# Fitting a nanobody to the helices of an ABM domain

A protein surface rich in charged and polar side chains is already well served by water. A binder that covers it must replace the hydrogen bonds it displaces and accommodate charges of both signs, while finding what nonpolar surface there is to bury. That was the problem posed by this mostly helical site on a bacterial ABM domain-containing protein.

Target sequence: MKTPMFASIRKYSGAPTLVEELVKRQDEIKSLLGPIRGFHAYYLLKSSDGALSMTVCEDRAGVEESNRVAATWLKDKLPTFANRAPEITIGELQIHLNGQPVTINA

Starting nanobody (VHH), 121 residues: QVQLVESGGGLVQAGGSLRLSCAASGFTSRIIPFWWYRQAPGKEREWVAAIQVSGGSTWYADSVKGRFTISRDNAKNTVYLQMNSLKPEDTAVYYCNVLVMDRNGDYSFYWGQGTQVTVSA

Predicted structure:
């Protein structure tokens, strides 16, 4: 019997260079999020004026923790991007389909 | 008050080894992970390695993978960085950094003052 997974989507507006700074630090971000119990996946998308990230965990408490950890990290490591809180949406994951493996160049 | 004290830096010839220590004190809540960062003159501070409080998971920057090993003595709240096969490019001030969660679930990062590592050709 599986417990439902949850996702947290963080939308960062007014931050056109944030994605580039986060891509440089992807292994560091892995070390930040990996300790969160139930951490499943992290996705980072470039948007027209900033970034959109998604963290998937095995329960709601995990994604809520990821939001706090992400905000704390941003304030400490990239403070120029911490002036505006992201818009946060949390939802229960209903469909997860895997396609063919792909390599993202980063 | 949370304090981190790095030690073990110094001057070493290329190919040599050093072991850095980071002693943590001044807190009673659980520690999440420890990180090592370094900053060379005129460069941005860069991440080097991380270790998780429980389970012992470790992560390394590509530039040090295979040469550096992070480890922890949980009884002493001390983290170590064993640096082998040192190169002049490893010359930097090395900082430890810790994420601490309080009883309310609030997180804070704390930084040490750094220890100088100089690798001569």
């Amino acid at each position: 019997m599986k417990t439902p997974m949850f996702a947290s989507i963080r939308k960062y507006s007014g931050a056109p260079t944030l994605v580039e700074e986060l891509v440089k630090r992807q292994d560091e971000i892995k070390s930040l999020l990996g300790p969160i119990r139930g951490f499943h996946a992290y996705y980072l998308l470039k948007s027209s004026d900033g970034a959109l990230s998604m963290t998937v965990c095995e329960d709601r408490a995990g994604v809520e923790e990821s939001n706090r950890v992400a905000a704390t990290w941003l304030k400490d490591k990239l403070p120029t991007f911490a002036n505006r809180a992201p818009e946060i949406t949390i939802g229960e994951l209903q469909i997860h389909l895997n396609g063919q493996p792909v390599t993202i160049n980063a | 008050q949370v304090q981190l004290v790095e030690s073990g830096g110094g001057l070493v010839q290329a190919g040599g080894s050093l072991r850095l220590s980071c002693a943590a004190s001044g807190f009673t809540s659980r520690i999440i992970p420890f990180w090592w960062y370094r900053q060379a003159p005129g460069k941005e501070r860069e991440w080097v390695a991380a270790i998780q409080v429980s389970g012992g998971s470790t992560w390394y920057a590509d530039s040090v993978k295979g040469r550096f090993t992070i480890s922890r003595d949980n009884a002493k709240n001390t983290v170590y960085l064993q640096m082998n096969s040192l190169k002049p490019e490893d010359t930097a001030v090395y900082y430890c950094n810790v994420l601490v969660m309080d009883r309310n679930g609030d997180y804070s990062f704390y930084w040490g003052q750094g220890t100088q590592v100089t690798v001569s050709a």

Nothing was measured in a lab: every structure and every outcome was computed. Each round edited the best design so far and was compared with it. Residues are numbered sequentially along each chain, not by an antibody scheme, and edits always refer to the binder.

At the start, binder W35, W47 and W59 covered the target stretch from D27 to L32, and binder Y37 hydrogen-bonded to target E28. The binder's CDR3 loop and W111 lay along a second stretch, from target E65 to K77.

## Round 1: F109E

F109, in CDR3, rested against target T72, W73 and D76. With F109E included, the binder was predicted to fall far short of the starting design, and the edit was dropped. The variant could not be placed on the target with confidence. Glutamate probably failed here by removing an aromatic surface and bringing negative charge near target D76.

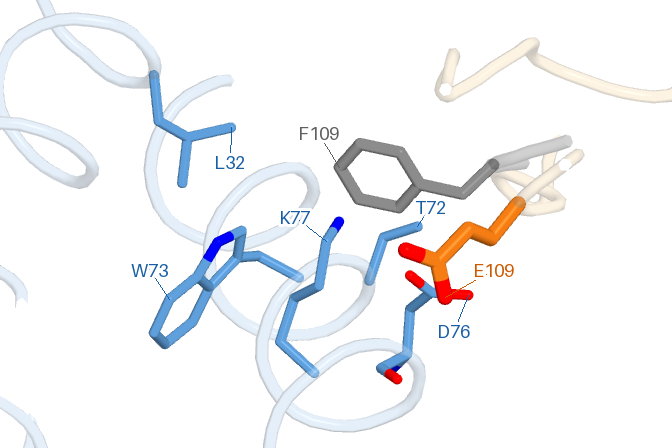
F109E laid onto the earlier pose near target T72, W73 and D76, with the old side chain gray, the new one orange and target residues blue. In every panel, a dashed line is a polar contact in that particular model; the discussion ignores those that don't recur across predictions.

## Round 2: Y107P

Y107, also in CDR3, hydrogen-bonded to target E65 and lay against E65, V69 and T72. The predicted verdict on Y107P was beneficial, and it was carried forward. Proline gave up E65 and touched target R68, V69 and T72. Its compact ring may have fitted the helix better or stiffened the loop.

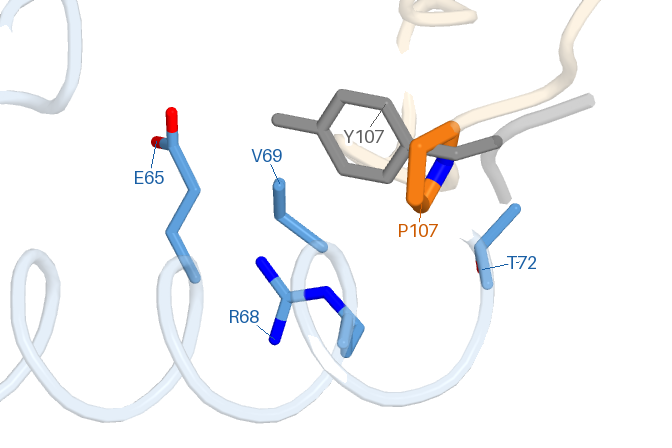
Y107P beside target E65, R68, V69 and T72.

## Round 3: I32V/S57R/P107D

I32 in CDR1 touched target P35, S57 in CDR2 had no lasting contact, and P107 sat against target R68, V69 and T72. The variant's modelled grip was stronger than that of the best design so far, so all three edits stayed.

V32 lost contact, but R57 hydrogen-bonded to the backbone of target G34, and D107 formed a salt bridge with target R68 while touching T72. Binder L99 gained contact with target T72, M101 met R68, and D102 replaced G105 as a backbone partner of R68. The new polar links plausibly helped, though no edit could be credited alone.

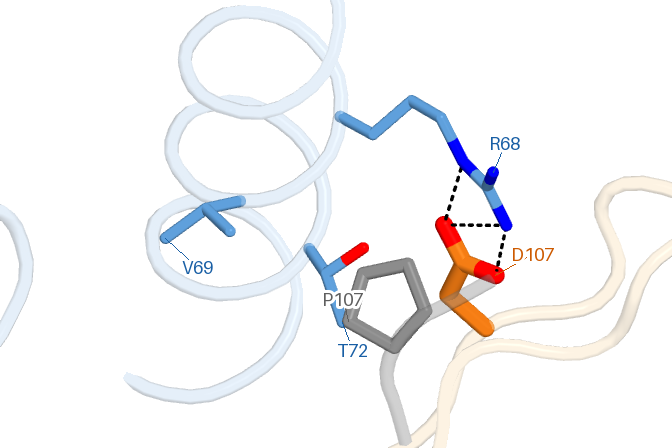
P107D with target R68, V69 and T72.

## Round 4: Q52M/R57P

In CDR2, Q52 touched target P35 and R57 bonded to the G34 backbone. This pair was one to drop, with far worse predicted binding. M52 still touched P35, but P57 made no stable contact, and binder W59, L99 and M101 each lost some packing. Proline cannot donate a hydrogen bond and restricts the backbone, making it the likelier culprit.

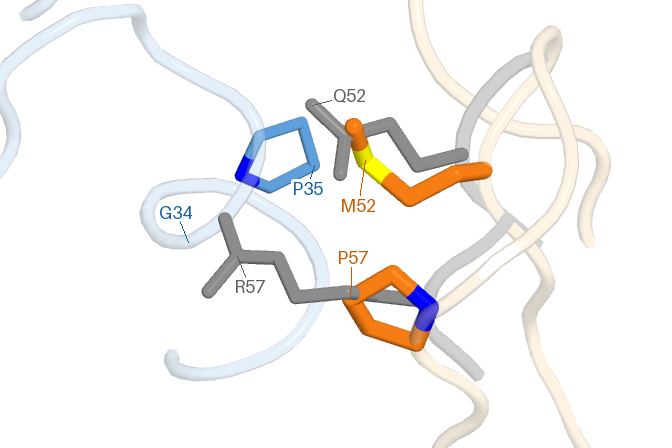
Q52M/R57P near target G34 and P35.

## Round 5: R30S/D107E/S108Y

Binder R30 had no lasting contact, D107 paired with target R68, and S108 grazed target T72. In predicted binding, the best design so far held a large advantage over this variant.

S30 and Y108 added no contacts. E107 lost the salt bridge and sat near the like charge of target E65, while binder L99 and M101 lost packing. Repulsion may have contributed, but the other edits could also have disturbed the loops.

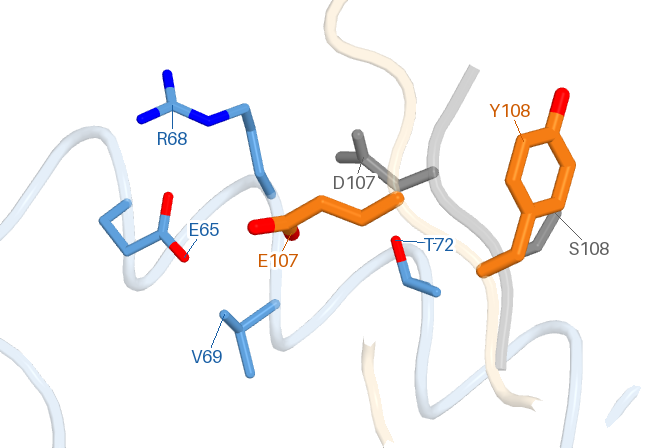
D107E/S108Y beside target E65, R68, V69 and T72.

## Round 6: W59A/D102Q/D107Y

W59 in CDR2 covered target K30, S31, G34 and P35, while D102's backbone and D107's side chain both held target R68. Together, the edits sharply decreased predicted affinity.

Y107 regained its original contacts, but A59 and Q102 had no steady partner, and binder R57 lost its bond to target G34. Both sides of the interface had given something up, so the blame could not be assigned.

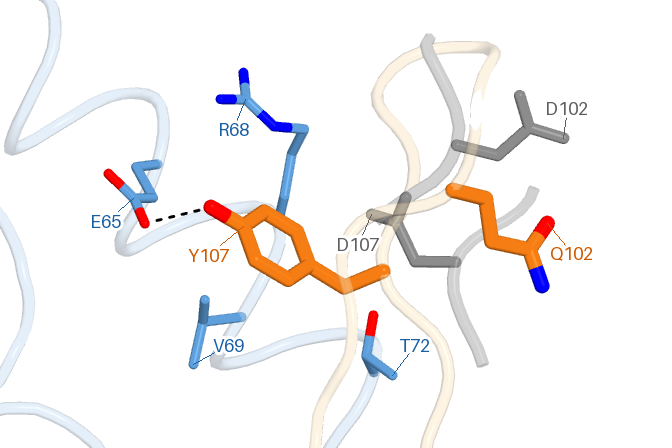
D107Y/D102Q with target E65, R68, V69 and T72.

## Round 7: D107L

D107 bridged to target R68 and touched T72. As long as it carried D107L, the binder was expected to underperform the best design so far. Leucine lay against target R68, V69 and T72, but binder R57, L99 and M101 lost contacts. Nonpolar packing apparently did not repay the lost charge pair.

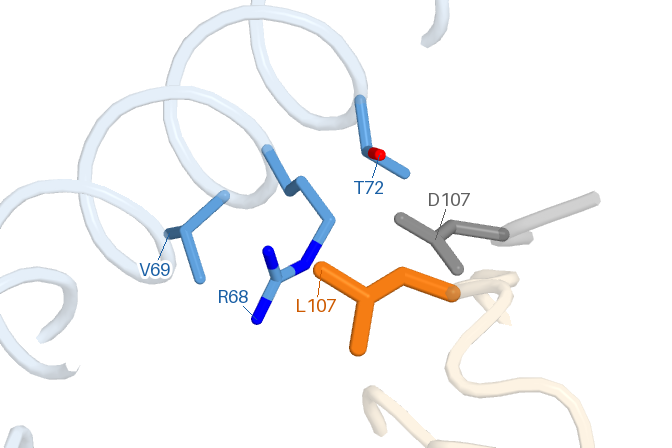
D107L against target R68, V69 and T72.

## Round 8: P33R

Binder P33, in CDR1, rested on target P35. P33R was predicted to be highly detrimental. Arginine kept that contact and added a hydrogen bond to the backbone of target L32, yet binder W59, L99 and M101 lost packing. The long, charged side chain may have shifted the binder, costing more than the new bond supplied.

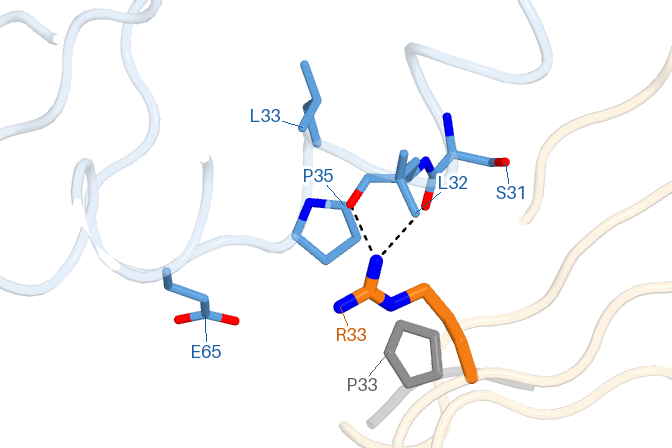
P33R among target S31, L32, L33, P35 and E65.

## Round 9: W59N

W59 spanned target K30, S31, G34 and P35. In the W59N variant, computed binding was much weaker than in the best design so far. Asparagine reached only S31, and although binder Q52 picked up target G34, R57 lost its bond there. A small amide presumably could not replace the broad indole ring.

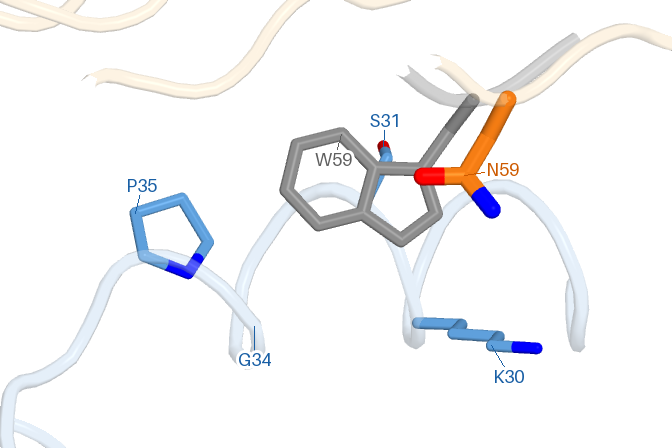
W59N with target K30, S31, G34 and P35.

## Round 10: P33E/W59S

Binder P33 and W59 both touched target P35, with W59 also covering K30, S31 and G34. This variant was discarded, its predicted binding far poorer. No reliable bound arrangement emerged. Losing tryptophan might have been enough, given round 9, but the glutamate's share was unknown.

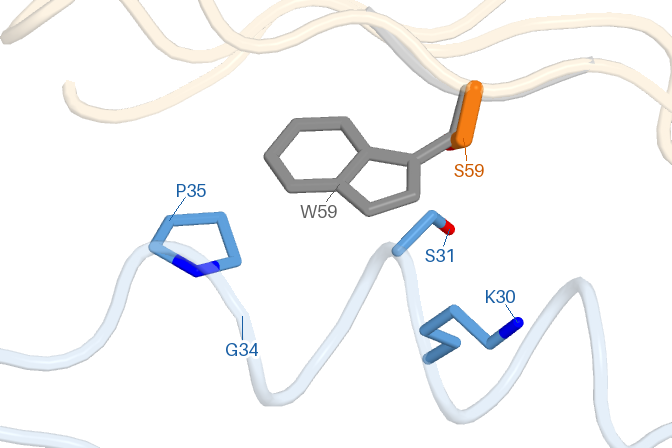
W59S laid onto the earlier pose near target K30, S31, G34 and P35.

## Round 11: P33L/D107E

P33 touched target P35, and D107 paired with target R68. Against the best design so far, predicted binding was about a tie, and neither edit was kept.

L33 still touched P35. E107 held the salt bridge this time, despite nearby target E65, while binder W35 gained packing and lost its hydrogen bond to target S31. Glutamate was thus tolerable in this combination, suggesting that its charge alone did not explain round 5.

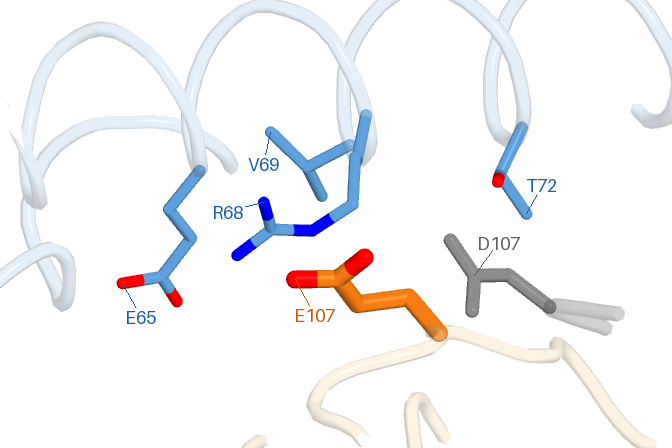
D107E with target E65, R68, V69 and T72.

## Round 12: W59Y

W59 lay across target K30, S31, G34 and P35. Changing it to tyrosine lowered the binder's predicted affinity. Y59 touched only S31, and binder R57 again lost its bond to target G34. The loss was milder than with asparagine, suggesting that an aromatic ring helped but tryptophan's full breadth mattered.

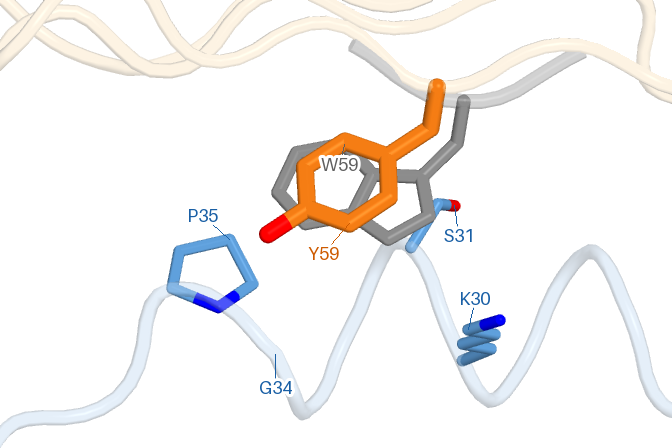
W59Y beside target K30, S31, G34 and P35.

## Round 13: Q52D

Q52 rested against target P35. With Q52D included, the binder was predicted to outbind the best design so far, and it took that place. Aspartate only brushed P35, while binder W111 gained packing against target D76. These contacts did not readily explain the gain; the new charge might have steadied the nearby binder R57.

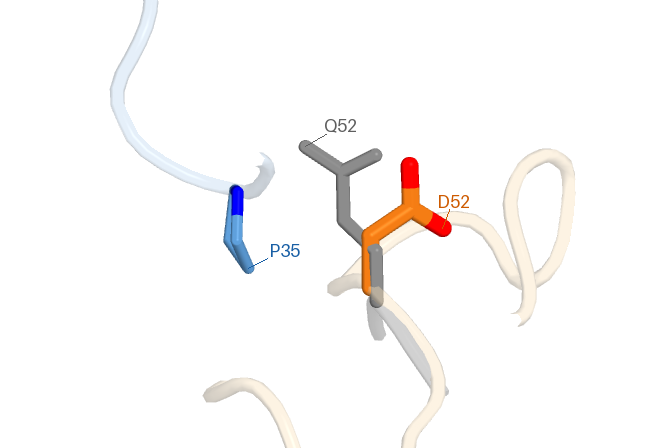
Q52D next to target P35.

## Round 14: A50G/V53S

In CDR2, A50 grazed target S31 and V53 had no lasting contact. The computed verdict was favorable, and both edits were carried forward.

Neither new residue held the target. Instead, binder W35 gained a hydrogen bond to the target S31 backbone, D52 settled on target P35 and N97 bonded to target K77, while W111 lost its packing on D76. Smaller side chains may have let the binder seat more closely.

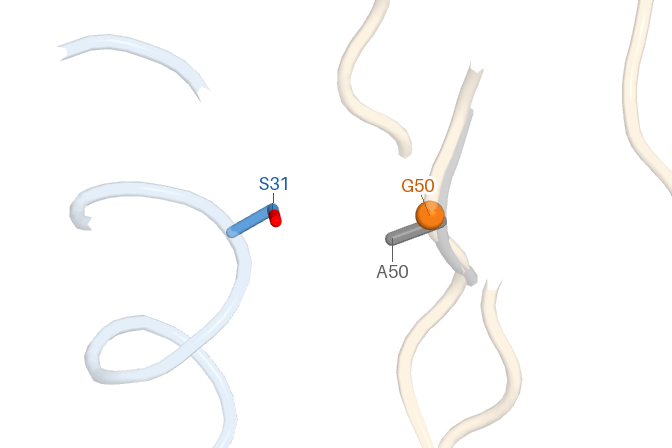
A50G near target S31.

## Round 15: W59L/N97W/F109H

W59 covered the patch around target S31, N97 hydrogen-bonded to target K77, and F109 lay on target T72, W73 and D76. The variant's predicted hold was far weaker than that of the best design so far, and its position on the target was uncertain. Replacing both aromatic residues probably hurt, as earlier rounds suggested, and a bulky W97 may have added crowding.

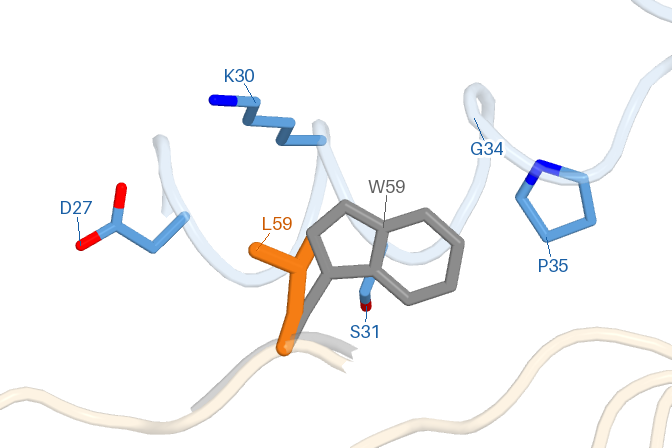
W59L laid onto the earlier pose near target D27, K30, S31, G34 and P35.

## Round 16: L99F/D107S

L99 in CDR3 touched target V69 and T72, and D107 bridged to target R68. The pair was rejected, with much worse binding expected. F99 kept leucine's partners and S107 hydrogen-bonded to T72, but the salt bridge vanished and binder N97 and M101 lost contacts. Lost charge, added bulk or both could have been responsible.

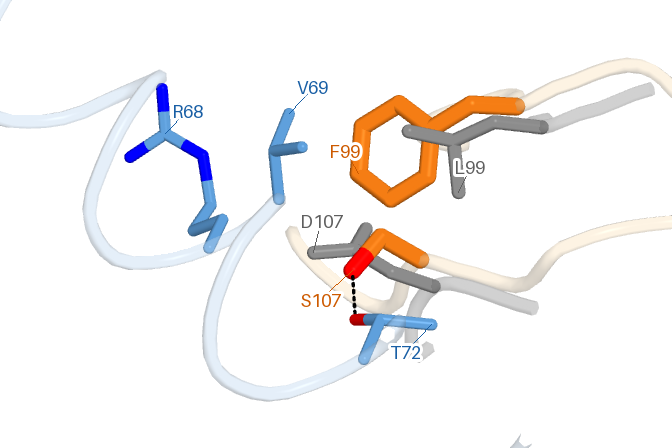
L99F/D107S against target R68, V69 and T72.

## Round 17: R57S

R57 hydrogen-bonded to the backbone of target G34. Set against R57S, the best design so far won the predicted comparison by a wide margin. The variant yielded no dependable complex. Serine had been workable in the starting design, so the binder may have come to rely on arginine as its surroundings changed.

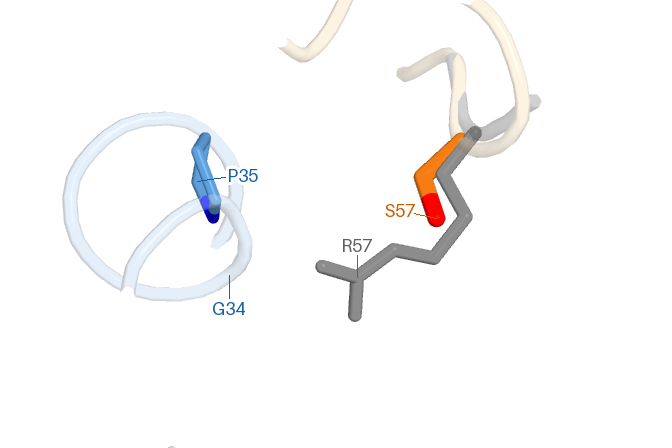
R57S laid onto the earlier pose near target G34 and P35.

## Round 18: R57H

The same link between R57 and target G34 was at stake. R57H greatly reduced predicted affinity, again leaving the binder's placement uncertain. Histidine can donate a hydrogen bond, but it is shorter than arginine and usually neutral, so it probably lacked the reach or the charge.

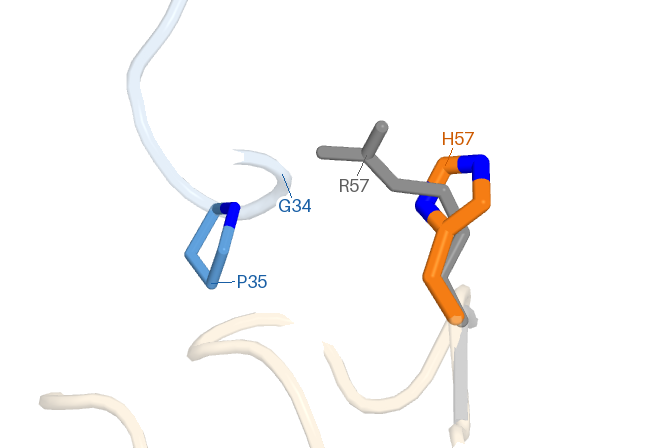
R57H laid onto the earlier pose near target G34 and P35.

## Round 19: S53V/D107L

S53 had no lasting contact, and D107 held target R68 and touched T72. With these edits, the binder was expected to trail the best design so far. V53 touched nothing steadily, L107 lay on target R68, V69 and T72, and binder L99 and M101 lost packing. The resemblance to round 7 suggested that D107L could account for the loss.

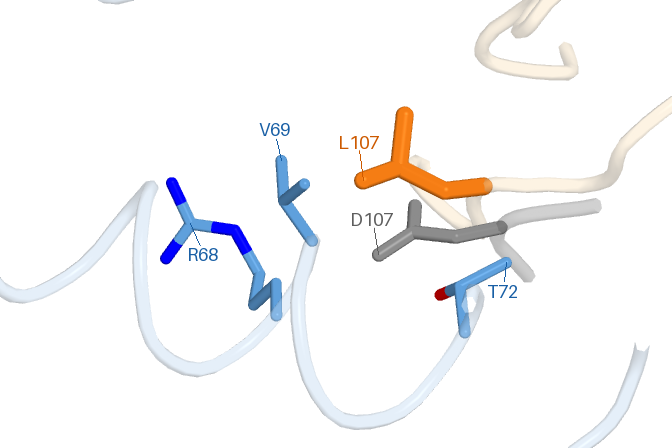
D107L beside target R68, V69 and T72.

## The best design

The round 14 design was the best overall. It carried I32V/A50G/Q52D/V53S/S57R/Y107D relative to the start and was predicted to bind far better, with a confidently modelled interface.

Final sequence: QVQLVESGGGLVQAGGSLRLSCAASGFTSRIVPFWWYRQAPGKEREWVAGIDSSGGRTWYADSVKGRFTISRDNAKNTVYLQMNSLKPEDTAVYYCNVLVMDRNGDDSFYWGQGTQVTVSA

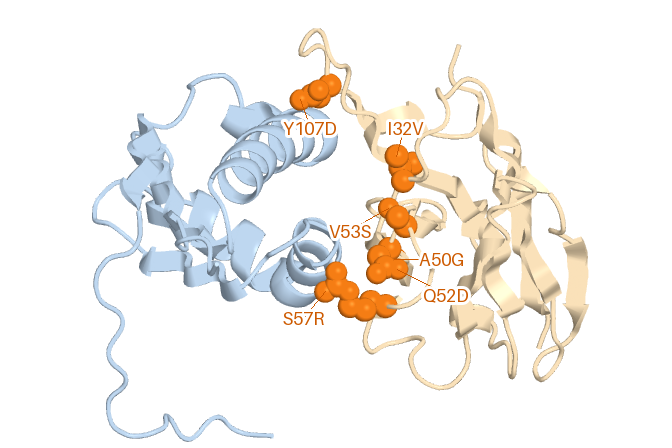
The final complex, with the target pale blue, the binder pale orange and side chains that differ from the start as orange spheres.

## What this target wants

The predictions favored broad aromatic cover on both stretches of the site: binder W59 over target K30, S31, G34 and P35, and binder F109 over target T72, W73 and D76. They also favored long, positive R57 reaching the target G34 backbone, and an acid at binder position 107 to pair with target R68, with aspartate the best supported.

In CDR2, the predictions preferred D52 and the small G50/S53 pair, probably for indirect reasons. Binder W35, Y37, W47, M101 and W111 also carried the modelled interface but were never varied, so their ideal side chains remain unknown.

The predictions argued against shrinking binder W59, replacing R57, putting an acid at 109 or arginine at 33, and trading the charge at 107 for nonpolar bulk. A new hydrogen bond was no guarantee of improvement when packing elsewhere was lost.